Biochemist: The target is a zinc finger DksA/TraR C4-type domain-containing protein: MTVAIHQTEAVADEPLELLRGMLAEQFALHTARLAELAVSEGLPDGGEDQHTLDVLATASRQAIRDAARALQRMAEGTYGLCENCHQSIPLGRLRAMPDARYCTRCRPHIGRRRWT

The starting nanobody, numbered sequentially, is: QVQLQESGGGLVQAGGSLRLSCAASGRTFDLVVMGWFRQAPGKEREFVTAILLAVGVTNYADSVKGRFTISRDNAKNTAYLQMNSLKPEDTAVYYCAGISLSPSSVSPGFDYWGQGTQVTVSS

Predicted starting complex, target first:
Amino acid sequence: MTVAIHQTEAVADEPLELLRGMLAEQFALHTARLAELAVSEGLPDGGEDQHTLDVLATASRQAIRDAARALQRMAEGTYGLCENCHQSIPLGRLRAMPDARYCTRCRPHIGRRRWT
Amino acid sequence: QVQLQESGGGLVQAGGSLRLSCAASGRTFDLVVMGWFRQAPGKEREFVTAILLAVGVTNYADSVKGRFTISRDNAKNTAYLQMNSLKPEDTAVYYCAGISLSPSSVSPGFDYWGQGTQVTVSS
Repeated sequence: MTVAIHQTEAVADEPLELLRGMLAEQFALHTARLAELAVSEGLPDGGEDQHTLDVLATASRQAIRDAARALQRMAEGTYGLCENCHQSIPLGRLRAMPDARYCTRCRPHIGRRRWT
Repeated sequence: QVQLQESGGGLVQAGGSLRLSCAASGRTFDLVVMGWFRQAPGKEREFVTAILLAVGVTNYADSVKGRFTISRDNAKNTAYLQMNSLKPEDTAVYYCAGISLSPSSVSPGFDYWGQGTQVTVSS
């Protein structure tokens, strides 16, 4: 094993295509959801108030942003690497959360003051 | 704050083509999605298509797949809608819409809307 043909810690080609499809579907789903929310305001069958519609729209916009970020990282060749420590995020984790940005170790510490 | 301005609407014969443009101005640096909706007289506004600006991923309503193509020119902060094989059913006001990462106000649906441009397809 003196030659590392696969030196990158990024996701391999076949799982990458699946994950790309999942992220594109996330974009498609949530753009459709936002379109529905734009026309469903005040509908009796929904029974929803404006606060509920605002919460749902915020969640869908966040899902679009997360998908956009992950797809951009795929185009840049950095998808699947923790954005803090640059170690690989396990494939099983990415299959469950295709838009994950951090490994488990780095996620709890992001935004915290450094400890010494 | 983002402003969207559509152009390129007009009258066209069935089977013809038309290209719409949507120019974004203002705080466009965090604009992540641009898209198109349309509203025919007496109907609800419907989604047509959207594009993720950074990477070019698209979504199309089934009624326009294969006939319409969305694209963008990020240097000009402009999205385009190429409409081919137009049908009388495509007659509507077409609205450009956008989503930002950090909008100054939140509303249901997309964050920003243009004033609309009329497309009329005659038989």

Structural biologist: Every structure and binding verdict here comes from computation rather than experiment.

Biochemist: Can the L52F+V57A variant out-bind the starting design?

Structural biologist: No, it's predicted to fall short. In the binder's CDR2, L52 rests against target F27 and A68, and V57 against target A24 and F27. The variant can't be placed reliably, so its contacts offer no explanation. The starting design remains the parent.

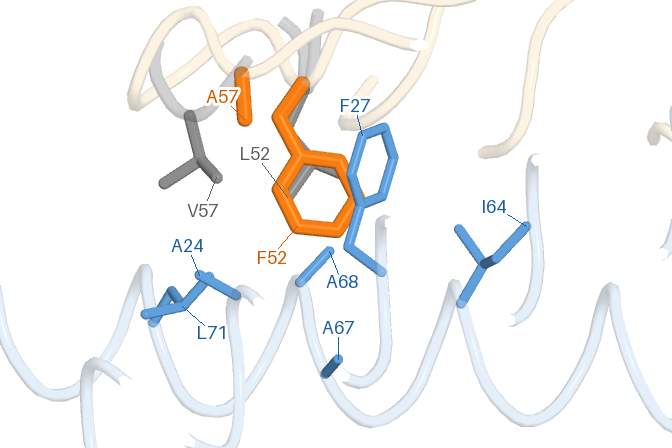
L52F+V57A near target A24, F27, A68 and L71, with old side chains gray, new ones orange and target residues blue. These views use one predicted model apiece and draw its polar contacts as dashes; some don't hold up in repeat predictions, and the text doesn't count them.

Biochemist: Would A54S+L101W hurt how the binder sticks?

Structural biologist: No, it's predicted to help greatly, and this becomes the parent. In CDR3, W101 keeps leucine's packing and backbone hydrogen bond with target R65, and extends to A68 and R69. Binder E44 also meets target V39, while position 54 still only grazes target Q72. The broad indole probably covers more of the helix, though neither mutation is tested alone.

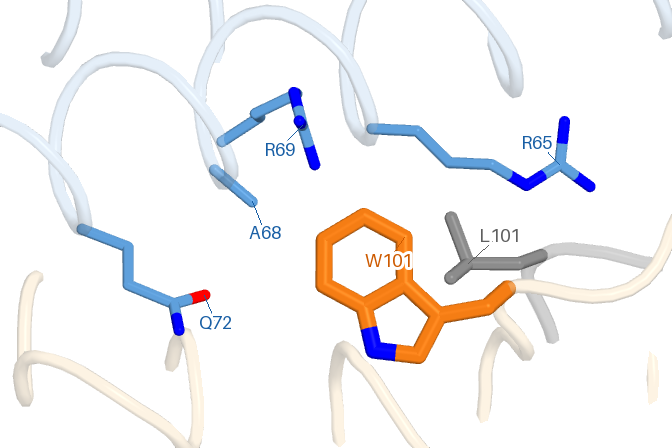
L101W with target R65, A68, R69 and Q72.

Biochemist: Does I51V+S100W weaken or strengthen the association?

Structural biologist: It weakens it sharply in the prediction. Position 51 skims target F27 either way, but W100 loses the backbone hydrogen bond to target R65 and hardly reaches R61. Binder N59, I99 and W101 also lose contacts with target T31, I64 and R69, respectively. The added bulk may displace CDR3.

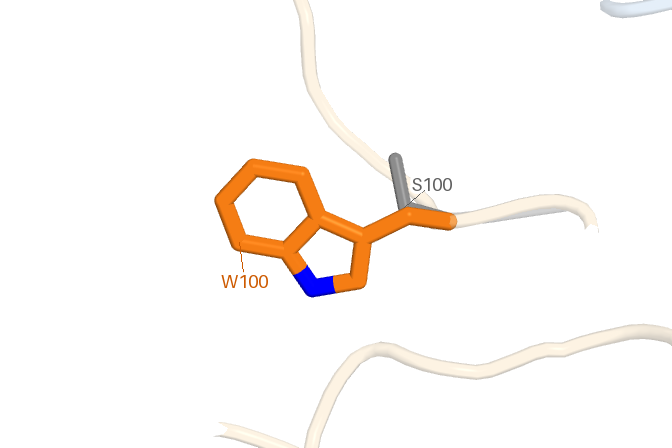
S100W, with no target residue close enough to draw.

Biochemist: Does G109T loosen or tighten the grip?

Structural biologist: Neither, the modelled grip is essentially unchanged. Threonine keeps this CDR3 position's backbone hydrogen bond to target R61 and adds packing against L37 and A38. The extra contact brings no evident benefit, so the parent stays.

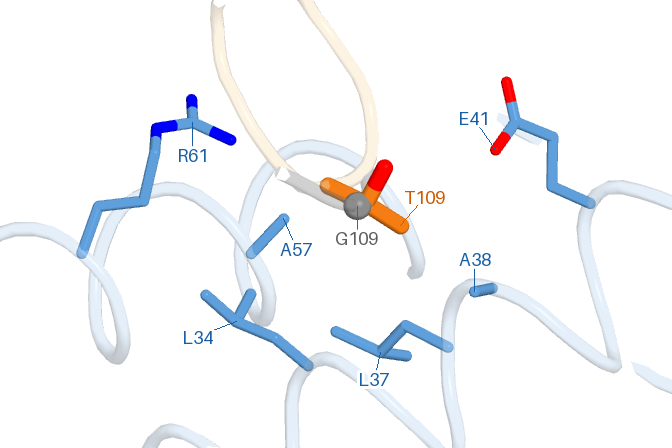
G109T with target L37, A38 and R61.

Biochemist: For V33M+S105D, which way does binding move?

Structural biologist: Neither way, as computed. In CDR1, M33 keeps target F27 and reaches I64, while D105 in CDR3 just brushes target R61. Binder N59 loses its hydrogen bonds to target A28 and T31, so gains and losses may cancel.

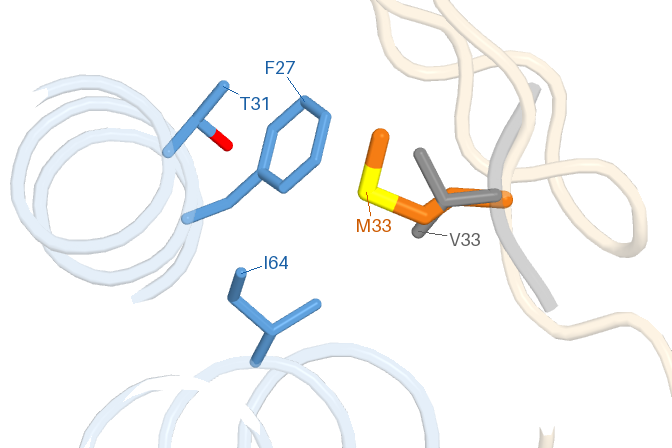
V33M with target F27, T31 and I64.

Biochemist: Is S100R+W101L affinity-enhancing, affinity-reducing or neutral?

Structural biologist: Affinity-reducing, by prediction. R100 loses the backbone hydrogen bond to target R65 and finds no lasting partner. L101 keeps its own backbone bond but lacks tryptophan's packing on target R65, A68 and R69. Either loss could matter.

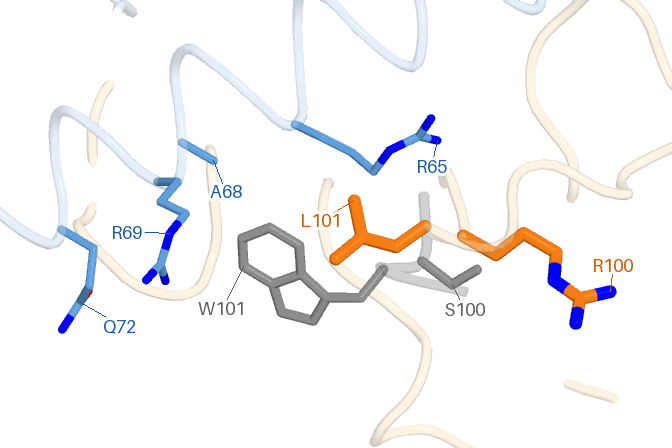
S100R+W101L with target R65, A68, R69 and Q72.

Biochemist: Can V32F+V55A out-bind the parent?

Structural biologist: No, it's expected to fall short. Binder V32 only grazes target A68, whereas F32 lies against I64, R65 and A68. Position 55 still touches target L71, though alanine offers less nonpolar surface than valine. The contacts alone don't explain the decline.

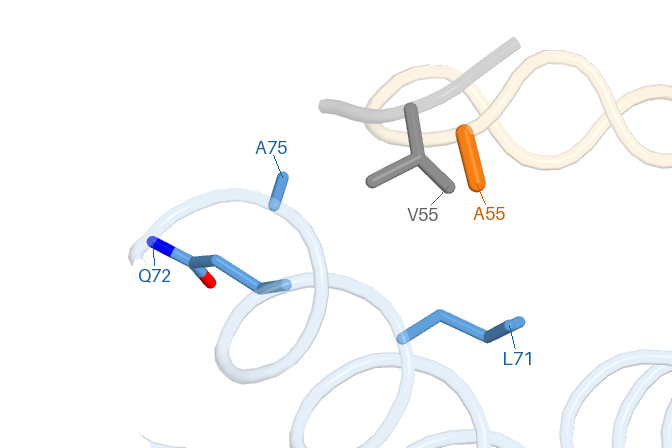
V55A with target L71, Q72 and A75.

Biochemist: Would P103D+S107G hurt binding?

Structural biologist: No, it's predicted to help, and both CDR3 mutations carry forward. P103 scarcely meets target R65, but D103 forms salt bridges with R61 and R65. Position 107 retains its backbone hydrogen bond to target R61. Aspartate complements the arginines and glycine may ease the loop's turn, but this trial can't separate them.

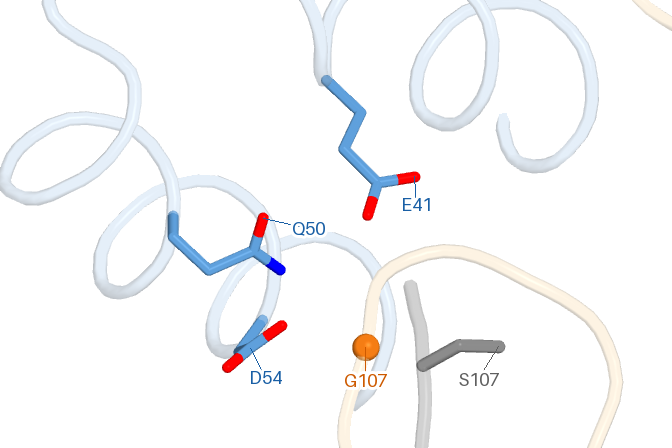
S107G with target E41, Q50 and D54.

Biochemist: Does I99W+D111G weaken or strengthen the association?

Structural biologist: It weakens it greatly in the model. W99 expands its packing from target I64 to R61 and R65, but G111 gives up salt bridges to both arginines. Binder N59, S100 and W101 also lose contacts with target T31, R65 and A68, respectively. Lost charge pairing, crowding in CDR3, or both could be responsible.

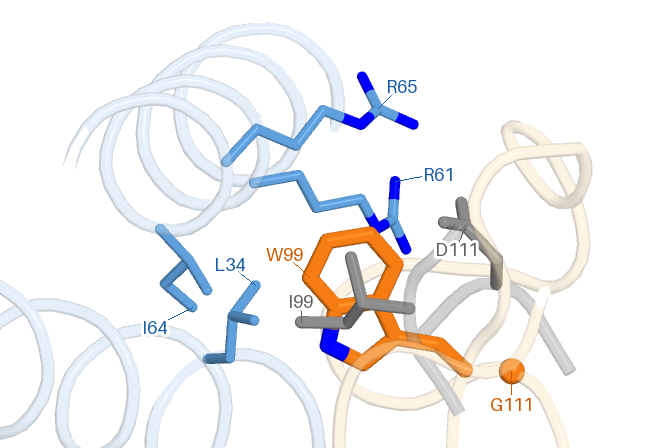
I99W+D111G with target L34, R61, I64 and R65.

Biochemist: What does L52G do to the grip?

Structural biologist: It weakens the predicted grip severely. Leucine spans target F27 and A68, whereas glycine hardly reaches F27. Binder N59 and E44 lose contacts too, although V57 and I99 gain some. This single mutation suggests that the space between the target's helices needs a nonpolar side chain.

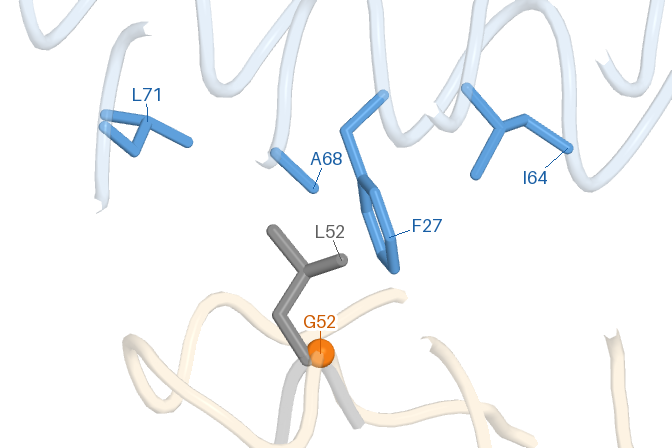
L52G with target F27, I64, A68 and L71.

Biochemist: In which direction does S100V shift binding?

Structural biologist: No shift is predicted, so serine stays. Valine preserves the backbone hydrogen bond to target R65, which suggests that serine's hydroxyl is dispensable.

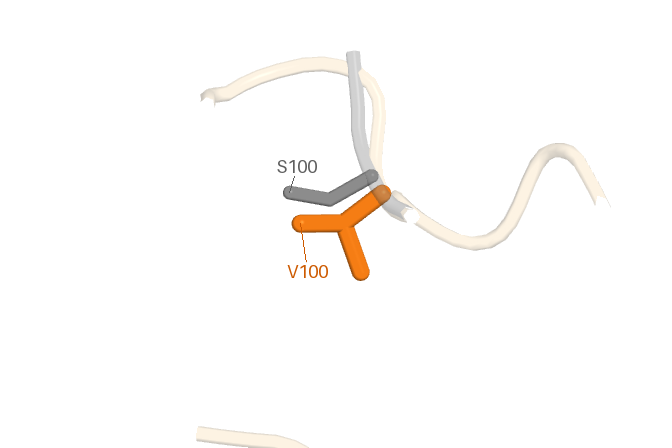
S100V, with no target residue near enough to show.

Biochemist: How would you classify V32A+V33A?

Structural biologist: Neutral for computed affinity. Both CDR1 positions let go of the target, including V33's packing on target F27. Binder A50 now meets that ring, V57 trades it for target L71, and binder F47 leaves target A35. The interface seems able to rearrange around the smaller residues.

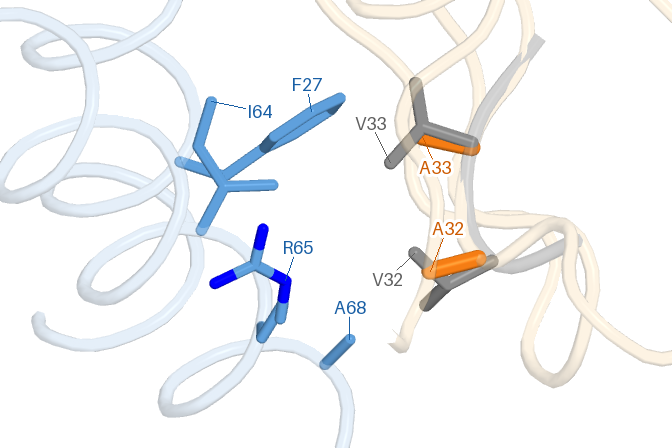
V32A+V33A with target F27, I64, R65 and A68.

Biochemist: Can N59D out-bind the parent?

Structural biologist: No, they tie in the prediction. This CDR2 position still lies against target F27 and A28, but loses its hydrogen bonds to T31 and the A28 backbone. Those bonds apparently add little overall.

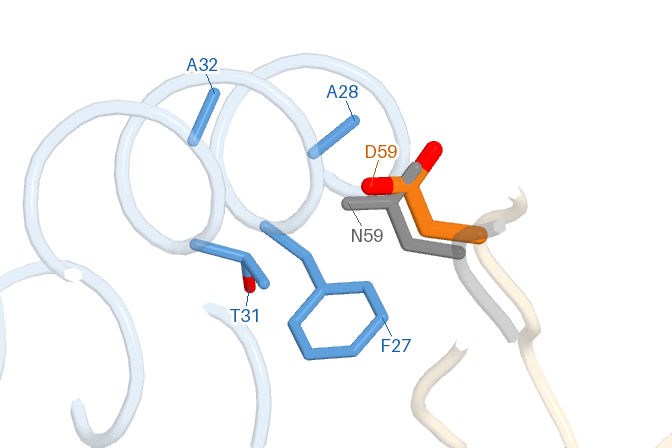
N59D with target F27, A28 and T31.

Biochemist: Would D103G hurt how the binder sticks?

Structural biologist: No, no real effect is expected, and the parent keeps D103. Glycine swaps the salt bridges to target R61 and R65 for a backbone hydrogen bond to R65. That cautions against crediting the earlier gain to aspartate's charge alone.

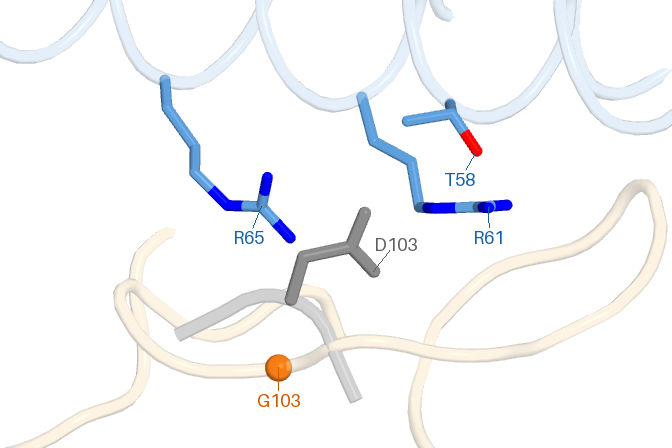
D103G with target T58, R61 and R65.

Biochemist: Does L52I weaken or strengthen the association?

Structural biologist: It strengthens it in the model, giving a new parent. Isoleucine touches the same target residues, F27 and A68. Nearby, binder S54 gains packing and a hydrogen bond with target Q72, and binder V57 reaches target L71. Branching closer to the backbone may seat CDR2 more snugly.

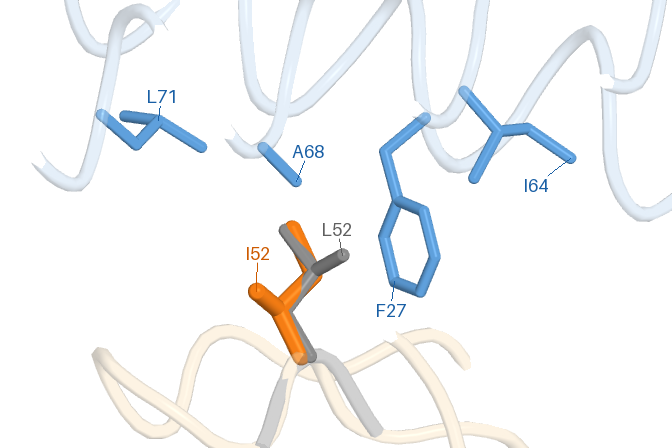
L52I with target F27, I64, A68 and L71.

Biochemist: Does A50L+S100Q loosen or tighten the grip?

Structural biologist: It's predicted to loosen it. L50 presses on target F27 and T31, which alanine only skims, and Q100 keeps the backbone bond to target R65. Binder I99 and P108 gain packing, but V33, V57 and N59 lose contacts with target F27, A24 and T31, respectively. The larger side chains may push their neighbours out of place.

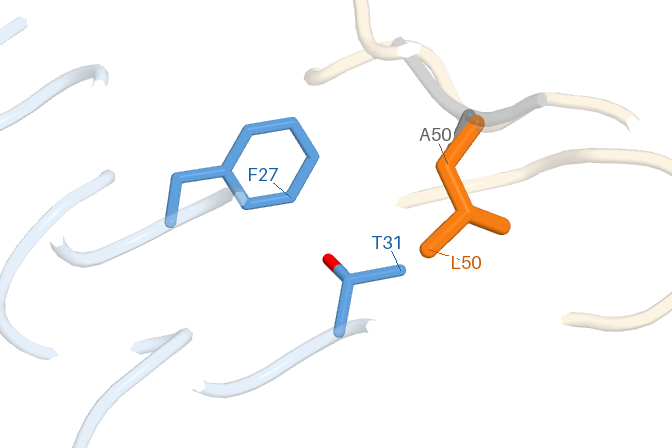
A50L with target F27 and T31.

Biochemist: Which way does binding go with V55N+S105D?

Structural biologist: Downward, as modelled. V55 sits against target L71 and Q72, which asparagine merely brushes, and position 105 loses its faint touch on target R61. Binder S54's hydrogen bond to target Q72 goes too, as does W101's packing on target A68. A polar residue probably suits position 55 poorly, though that mutation isn't isolated.

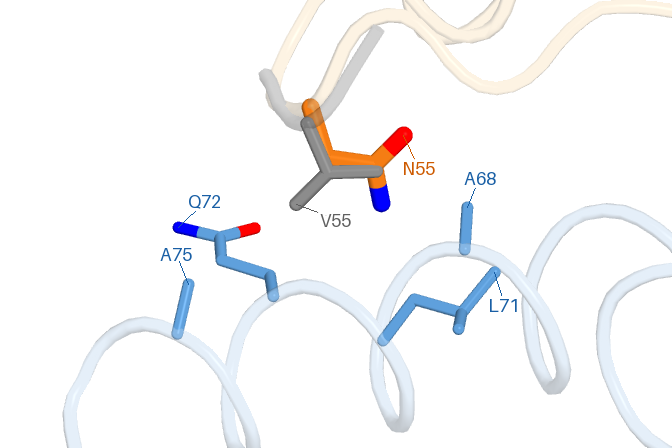
V55N with target A68, L71, Q72 and A75.

Biochemist: Is I52G+N59A affinity-enhancing, affinity-reducing or neutral?

Structural biologist: Strongly affinity-reducing, by prediction. G52 loses target A68 and nearly all contact with F27. A59 touches target A28 and T31, but without asparagine's F27 packing or T31 hydrogen bond. Binder S54's bond to target Q72 also disappears. Given the earlier glycine trial, emptying position 52 is the likely main cause.

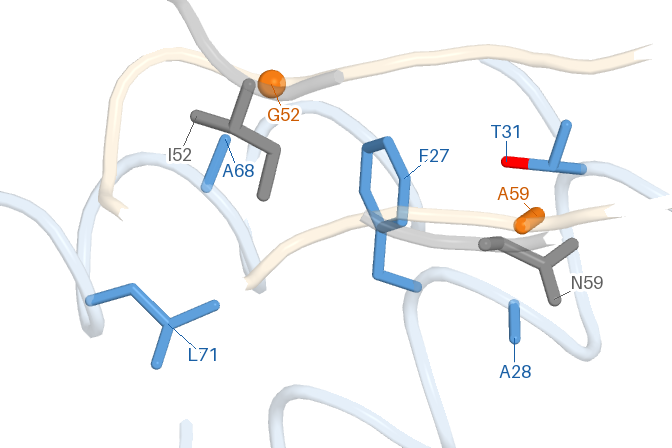
I52G+N59A with target F27, A28, T31 and A68.

Biochemist: Can I52V+V57F out-bind the parent?

Structural biologist: No, it's computed to fall short. V52 still meets target F27 and A68, while F57 keeps target A24 and L71 and adds F27. The contacts give no clear reason, though valine may underfill its space or phenylalanine may crowd it.

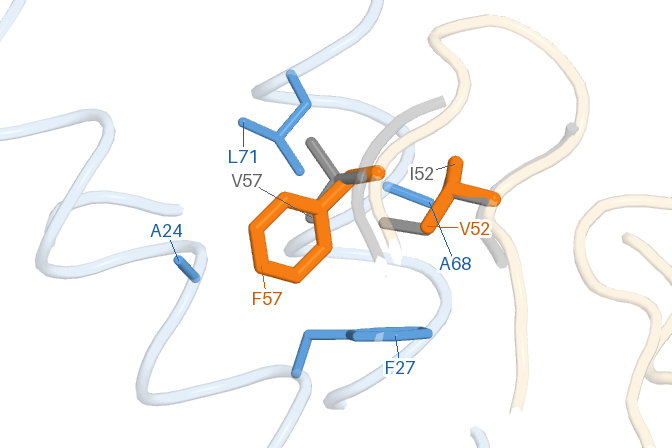
I52V+V57F with target A24, F27, A68 and L71.

Biochemist: Which design comes out best overall?

Structural biologist: The one carrying L52I+A54S+L101W+P103D+S107G. It's predicted to bind far better than the start, with a confidently modelled interface.

Its sequence is: QVQLQESGGGLVQAGGSLRLSCAASGRTFDLVVMGWFRQAPGKEREFVTAIILSVGVTNYADSVKGRFTISRDNAKNTAYLQMNSLKPEDTAVYYCAGISWSDSSVGPGFDYWGQGTQVTVSS

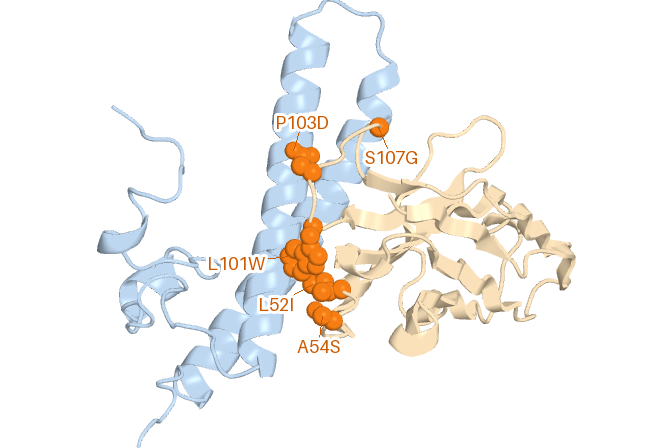
The final complex, with the target pale blue, the binder pale orange and side chains that differ from the start as orange spheres.

Biochemist: So what does this target want from a binder?

Structural biologist: The predictions favor well-fitted nonpolar packing across two helices. Binder position 52 wants a medium aliphatic side chain, preferably isoleucine, against target F27 and A68. Valines at 55 and 57 cover target L71, with binder S54 bonding to target Q72.

In CDR3, they favor tryptophan at 101 over target R65, A68 and R69, a compact serine or valine at 100, and aspartate at 111 facing target R61 and R65, although most of that evidence comes from paired mutations. Aspartate or glycine serves at 103 alongside G107, and backbone hydrogen bonds to both target arginines persist in the best design.

They argue most directly against glycine at 52. Designs with bulky residues at 99 or 100, alanine or asparagine at 55, or no charge at 111 also fare worse, always with a second mutation present. Extra contact alone isn't enough, since larger side chains at 32, 33, 50, 57 and 109 all touch more of the target in variants with no predicted gain.